Mutations in a minibinder against a Pseudomonas DUF2732 domain-containing protein

The binder covered a mostly helical surface of its target, a DUF2732 domain-containing protein from an unclassified Pseudomonas. This surface ran from the polar N-terminus across a patch of alanine, tyrosine, leucine and valine, with charged residues around it. Structures and outcomes were all computed, so every statement about binding is a prediction and not a measurement.

Target sequence: MNQARRKVLAIAKANRQYIDRTEEHARAYAEALYDVAAITETERLTLLDDAREGSEARVREFKVAEQS

Starting binder sequence: NLSDEDEDIIDEIADEIAEELIDEELDFEEYLEKIVDILSKKYPKYKDRLKKMGQKIYDKYGEVFFKVESKEERRFDINLIIKMLLLVVYANN

A model of the two together, with the target as the first chain:
Amino acid sequence: MNQARRKVLAIAKANRQYIDRTEEHARAYAEALYDVAAITETERLTLLDDAREGSEARVREFKVAEQS
Amino acid sequence: NLSDEDEDIIDEIADEIAEELIDEELDFEEYLEKIVDILSKKYPKYKDRLKKMGQKIYDKYGEVFFKVESKEERRFDINLIIKMLLLVVYANN
């Protein structure tokens, strides 16, 4: 669980070229934890939602920076 | 359940194996097959479960992993695949 949370939080700090891959890594690790029954379905869905939201927020940060 | 200590051990093993493989410029299928083989030899009683997880990784992520240009990005993908497979060993203890 701690590694899964760390991978999601890393998205918020990713350089532009790594945003999508960092999100995909967080998603892949969460799915693997679920597949081995280390997390619940609710925990999996929360991690996936947080990863998507983190990725979208990070993209917006770069769009704002490019306009300035 | 998977402890913080188990995750630390997984990180160490994944770093070791990734270091052995990073100088081989393979594609996704070749890396995955090689990683599954290495882990199956290291953990022979988990061989069938490692193969099953390897098949899931191949089926789900065949268009995601190793679509990259740099050694750093490739190492990151190798490391993650190894960690995902090691969950089979350490989460089911």

In the starting model, the binder's first helix met target N2, Q3 and Y29. Its third helix reached target E31, and its fourth lay along the target from Y18 to V36. Each variant was made from the best design so far and compared with it. Mutations always refer to the binder.

The first variant, K60→R in the third helix, increased predicted affinity. Lysine had formed a salt bridge with target E31, whereas arginine formed one with target D35. Its longer reach and broad charged group may suit that aspartate. Binder D4 lost a hydrogen bond to target N2, but the mutation was kept.

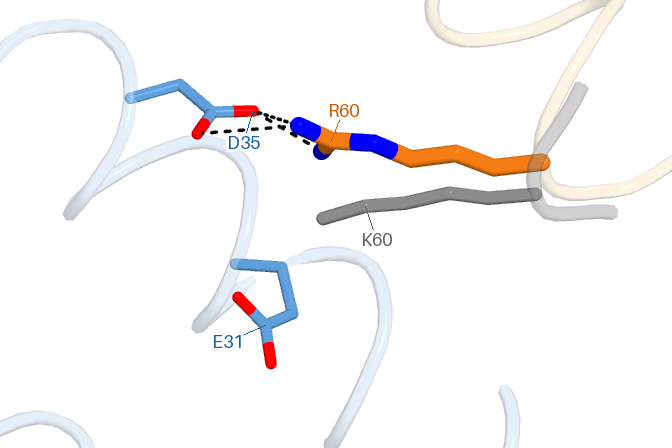
K60→R beside target E31 and D35, with the old side chain gray, the new one orange and target residues blue. Dashes in these pictures mark polar contacts in a single prediction; a bond that most other predictions lack is treated as absent in the text.

With E7→D/F76→H/K83→R/L87→G, predicted affinity decreased sharply. Binder E7 had hydrogen-bonded to the backbone of target M1, N2 and Q3 and to the Y29 side chain; the shorter aspartate only grazed N2 and Q3. Glycine gave up nearly all of leucine's packing on target Y29, A32, L33 and V36. H76 made less contact with target H25, and R83 remained near the like-charged target K7. The losses at 7 and 87 were plausible causes, but were not separated.

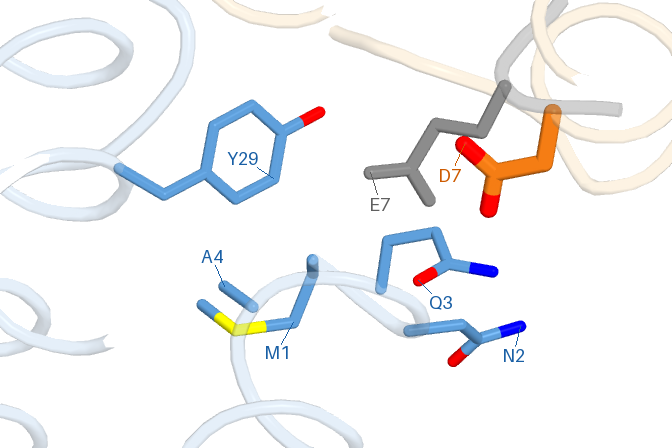
E7→D with target M1, N2, Q3, A4 and Y29.

R60→K/V68→I/M84→I scored far below the best design so far. The restored lysine lost the salt bridge to target D35, although binder K56 gained one. Loop residue 68 moved from target R21 to Y18, and binder E73 lost its salt bridge to R21. I84 packed on target A28 and A32 as methionine had, so its contacts did not explain the drop.

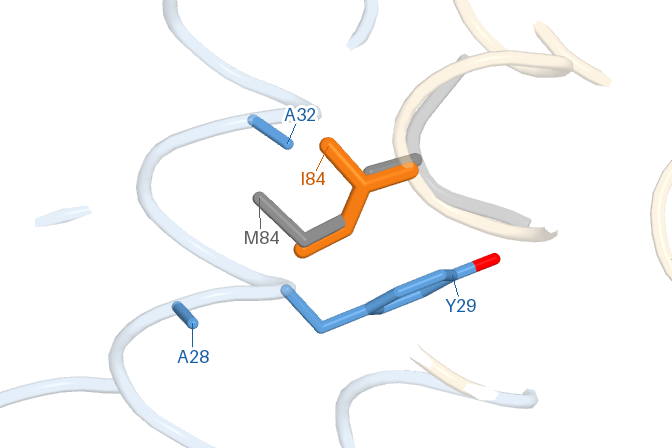
M84→I with target A28, Y29 and A32.

Predicted affinity decreased with E7→L/I17→L/M53→F. Leucine at 7 rested against target Q3 and A4 but could not make glutamate's hydrogen bonds. In the third helix, F53 packed on target A32 and D35, which methionine had only brushed. Residue 17 had no stable target contact in either form.

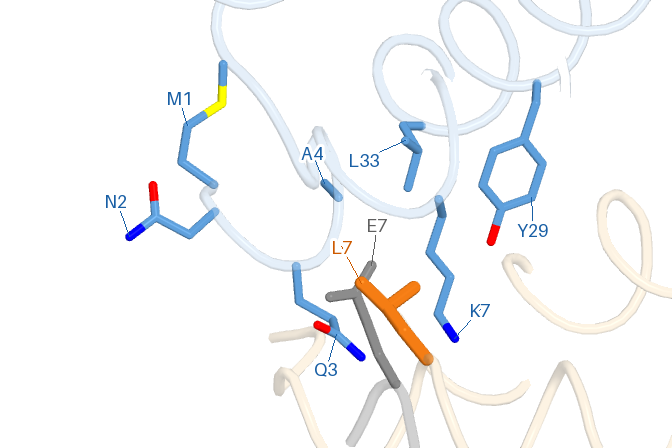
E7→L with target M1, N2, Q3, A4, K7, Y29 and L33.

D11→N/E73→Q/M84→D/N92→G brought a large decrease in predicted affinity. N11 lost aspartate's hydrogen bond to target Q3, and neutral Q73 still packed on target Y18 and R21 but lacked the salt bridge. D84 lost contact with target A28 and placed a charge against A32, probably a costly setting for a carboxylate. Residue 92 remained at the fringe of target V36.

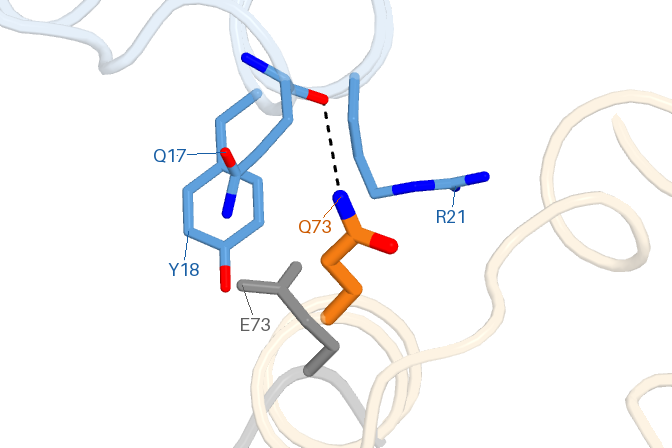
E73→Q with target Q17, Y18 and R21.

The variant L2→E/K56→R/Y61→M/V68→E scored far below the best design so far. R56 gained a salt bridge to target D35, and M61 preserved packing on target A28. However, E68 made only faint contact with target R21, where valine had packed, and E2 lost leucine's light contact with target L33 and A38. Binder E7, though unchanged, lost hydrogen bonds to target N2 and Y29, which may have contributed.

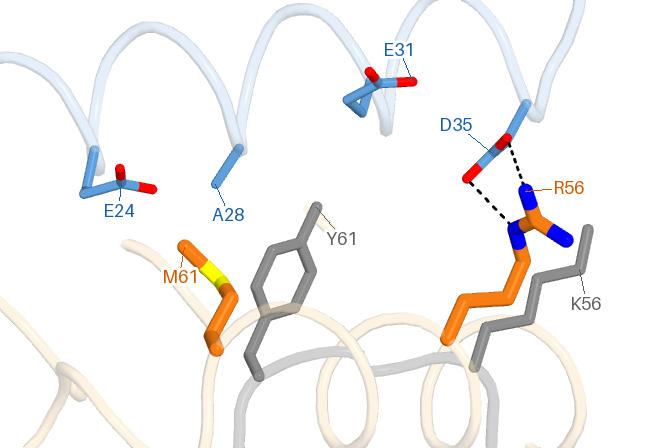
Y61→M and K56→R with target E24, A28, E31 and D35.

E7→L on its own decreased predicted affinity. Leucine again traded the hydrogen bonds to the target's N-terminal backbone and Y29 for packing on Q3 and A4. New bonds from binder D8 to target Q3 and K7 apparently did not compensate. This mutation alone could therefore account for the decrease in the earlier variant that contained it.

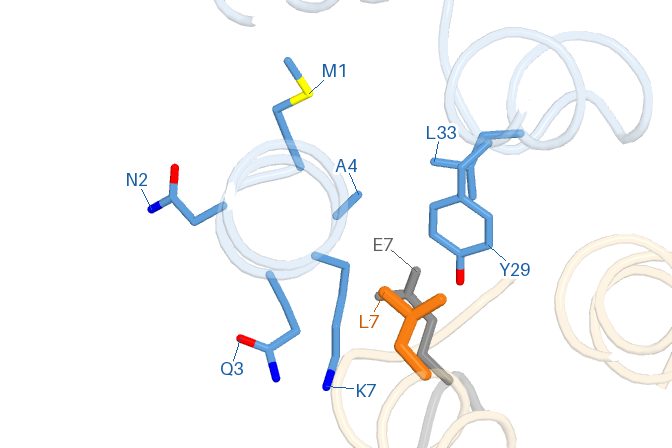
E7→L as a single mutation, with target M1, N2, Q3, A4, K7, Y29 and L33.

For E7→P, predicted affinity decreased steeply. Proline made no lasting target contact in place of glutamate's network, and the distant salt bridge from binder E73 to target R21 also disappeared. Proline lacks a backbone NH and may also have disturbed the first helix.

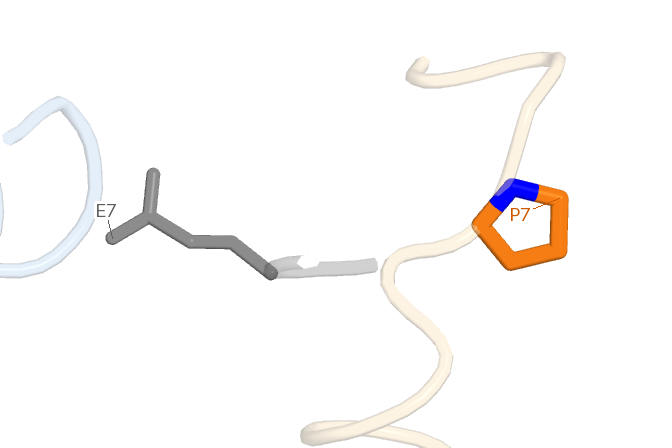
E7→P, with the old binder laid onto the new pose and no target residue close enough to be drawn.

E7→T/V68→Q/L80→V scored far below the best design so far. Threonine packed on target Q3 without glutamate's hydrogen bonds, and Q68 lay only loosely near target Y18 and R21. In the fourth helix, the shorter V80 kept contact with target H25 but no longer reached Y29. The salt bridge from binder E73 to target R21 was lost too, leaving several possible causes.

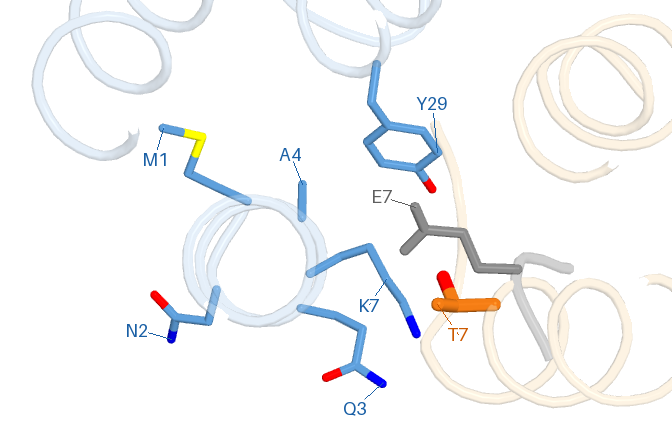
E7→T with target M1, N2, Q3, A4, K7 and Y29.

The fourth-helix mutation V88→I decreased predicted affinity. Both side chains made only marginal contact with target V36, and binder K56 even gained a salt bridge to target D35. The contacts offered no clear explanation.

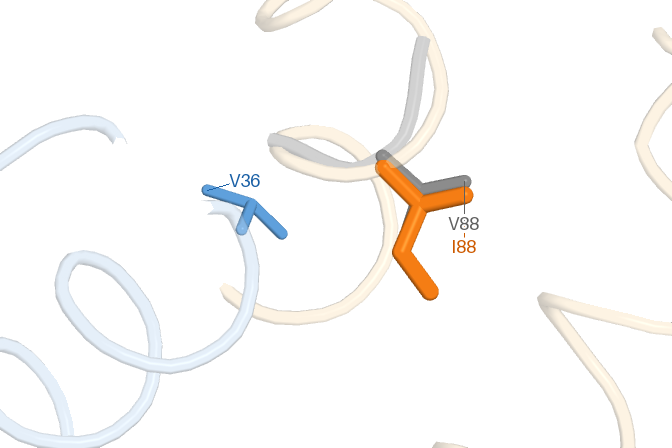
V88→I with target V36.

Predicted affinity increased with N1→S/D11→E/S70→D, and all three mutations were carried forward. Residue 1 stayed clear of the target, E11 only grazed target Q3 where aspartate had hydrogen-bonded, and D70 came lightly against target Y18. These small changes did not explain the gain, and no single mutation could be credited.

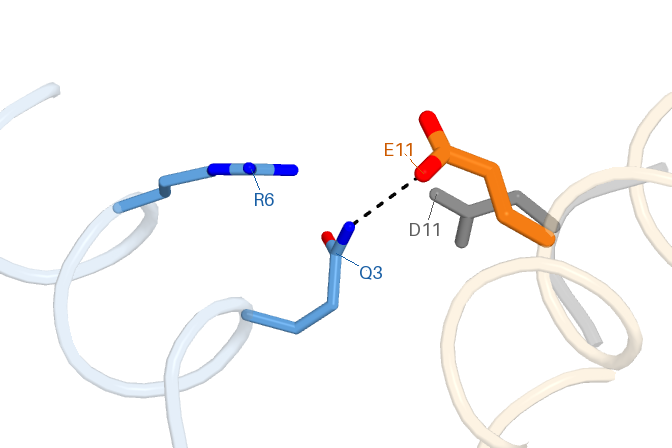
D11→E with target Q3 and R6.

L87→M left predicted affinity essentially unchanged. Methionine covered the same target residues, Y29, A32, L33 and V36, suggesting that this patch accepts either sizeable nonpolar side chain. Leucine was retained.

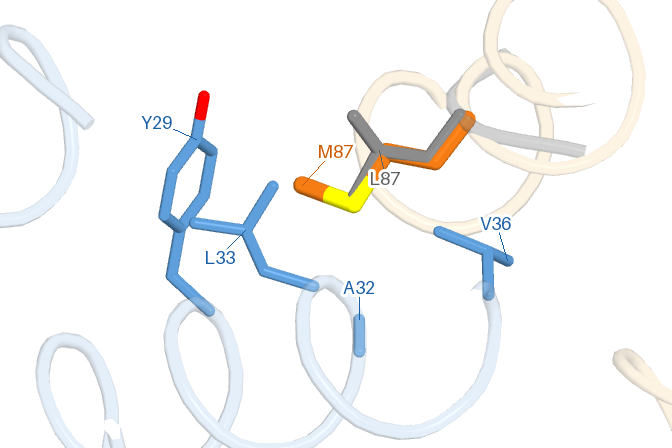
L87→M with target Y29, A32, L33 and V36.

With K56→R/Y61→R/E73→Y/D77→Q, the design scored far below the best so far. Binder E73 and D77 had both formed salt bridges with target R21, and neither replacement could. Y73 packed on target Y18, R21 and H25 and hydrogen-bonded to the R21 backbone, while Q77 lost the hydrogen bond to H25. R61 left target A28, although R56 again paired with target D35. Removing both acids from beside the arginine was a likely, but unisolated, cause.

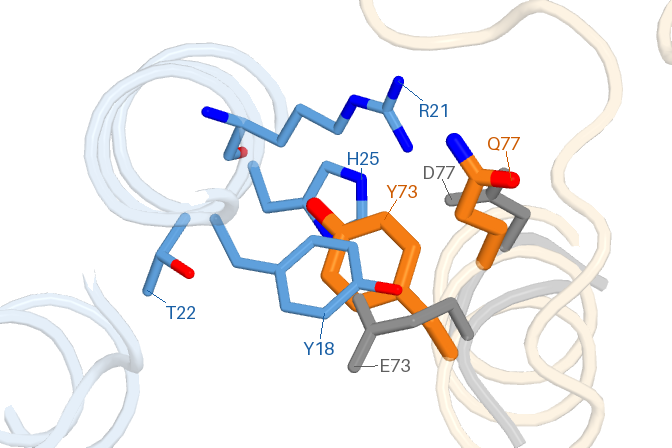
E73→Y and D77→Q with target Y18, R21, T22 and H25.

R49→K/M53→F/F76→K/K83→Q scored above the best design so far and replaced it. Binder K83 had sat close to target K7, positive against positive, whereas glutamine hydrogen-bonded to that lysine. F53 again packed on target A32 and D35, and binder D8 gained a salt bridge to target R6. Residue 49 stayed away from the target, and residue 76 remained marginal to target H25. Relieved repulsion and fuller packing may both have helped.

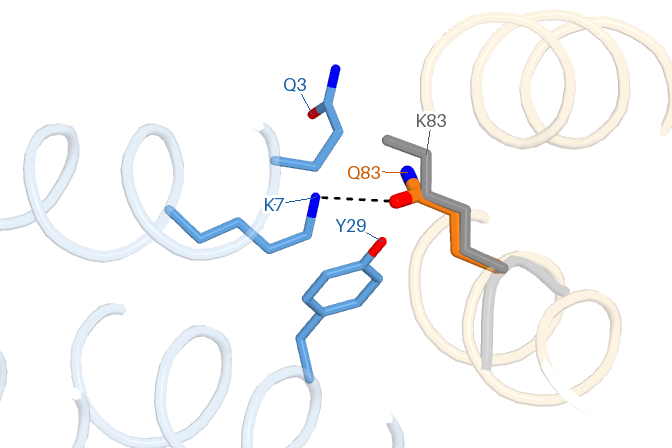
K83→Q with target Q3, K7 and Y29.

V68→L/D77→N/V88→L decreased predicted affinity. N77 kept the hydrogen bond to target H25 but lost the salt bridge to R21, and L68 also lost valine's contact with that arginine. L88 packed on target V36 while binder L87 ceased to, so one contact seemed merely to replace another.

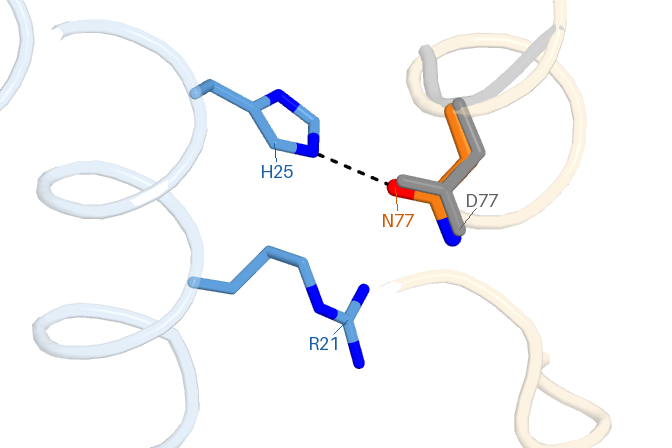
D77→N with target R21 and H25.

The C-terminal mutation N93→Q scored about level with the best design so far and was not kept. Neither amide had a persistent target contact, consistent with a position outside the interface.

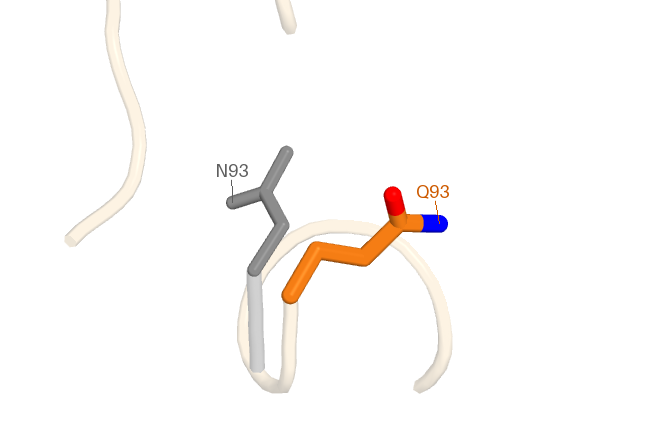
N93→Q, with no target residue close enough to be drawn.

Predicted affinity hardly moved with D8→Q in the first helix. Aspartate had formed a hydrogen bond to target Q3 and a salt bridge to R6, and glutamine kept neither, suggesting that these bonds added little. Aspartate was retained.

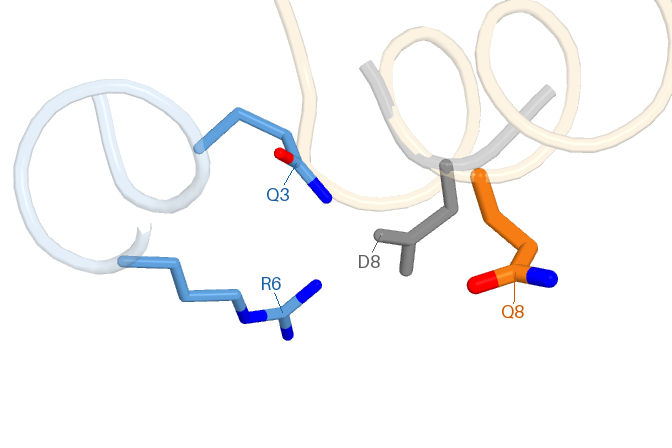
D8→Q with target Q3 and R6.

The best design overall combined K60→R, N1→S/D11→E/S70→D and R49→K/M53→F/F76→K/K83→Q. It scored far above the starting design, with a confidently predicted interface.

Final binder sequence: SLSDEDEDIIEEIADEIAEELIDEELDFEEYLEKIVDILSKKYPKYKDKLKKFGQKIYDRYGEVFFKVEDKEERRKDINLIIQMLLLVVYANN

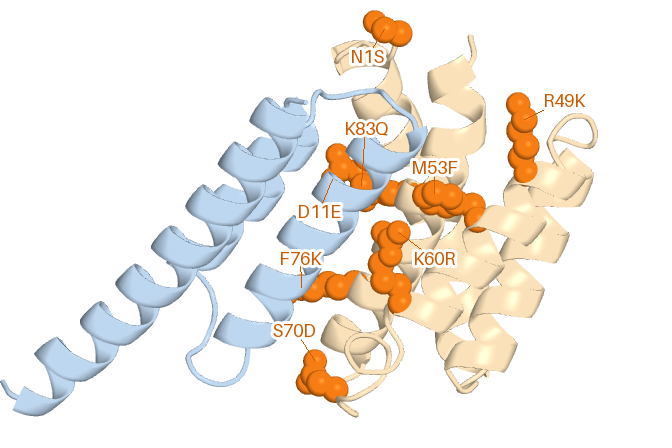
The whole final complex, with the target pale blue, the binder pale orange and side chains that differ from the start as orange spheres.

For this target, single mutations showed that the predictions favor glutamate at binder position 7, bonded to the target's N-terminal backbone and Y29, and arginine at 60, paired with target D35. They also favored valine over isoleucine at 88, and accepted leucine or methionine at 87 on the hydrophobic patch. Evidence from combined mutations was less direct. It pointed to acids at 73 and 77 beside target R21, valine at 68, and leucine at 80 and methionine at 84 along target H25 to A32. Phenylalanine at 53 and neutral glutamine at 83, facing target K7, belonged to an improved combination. The predictions argue against shorter or nonpolar residues at 7, especially proline, and more tentatively against uncharged residues at 73 and 77, a positive charge near target K7, and a charge or cavity over the hydrophobic patch.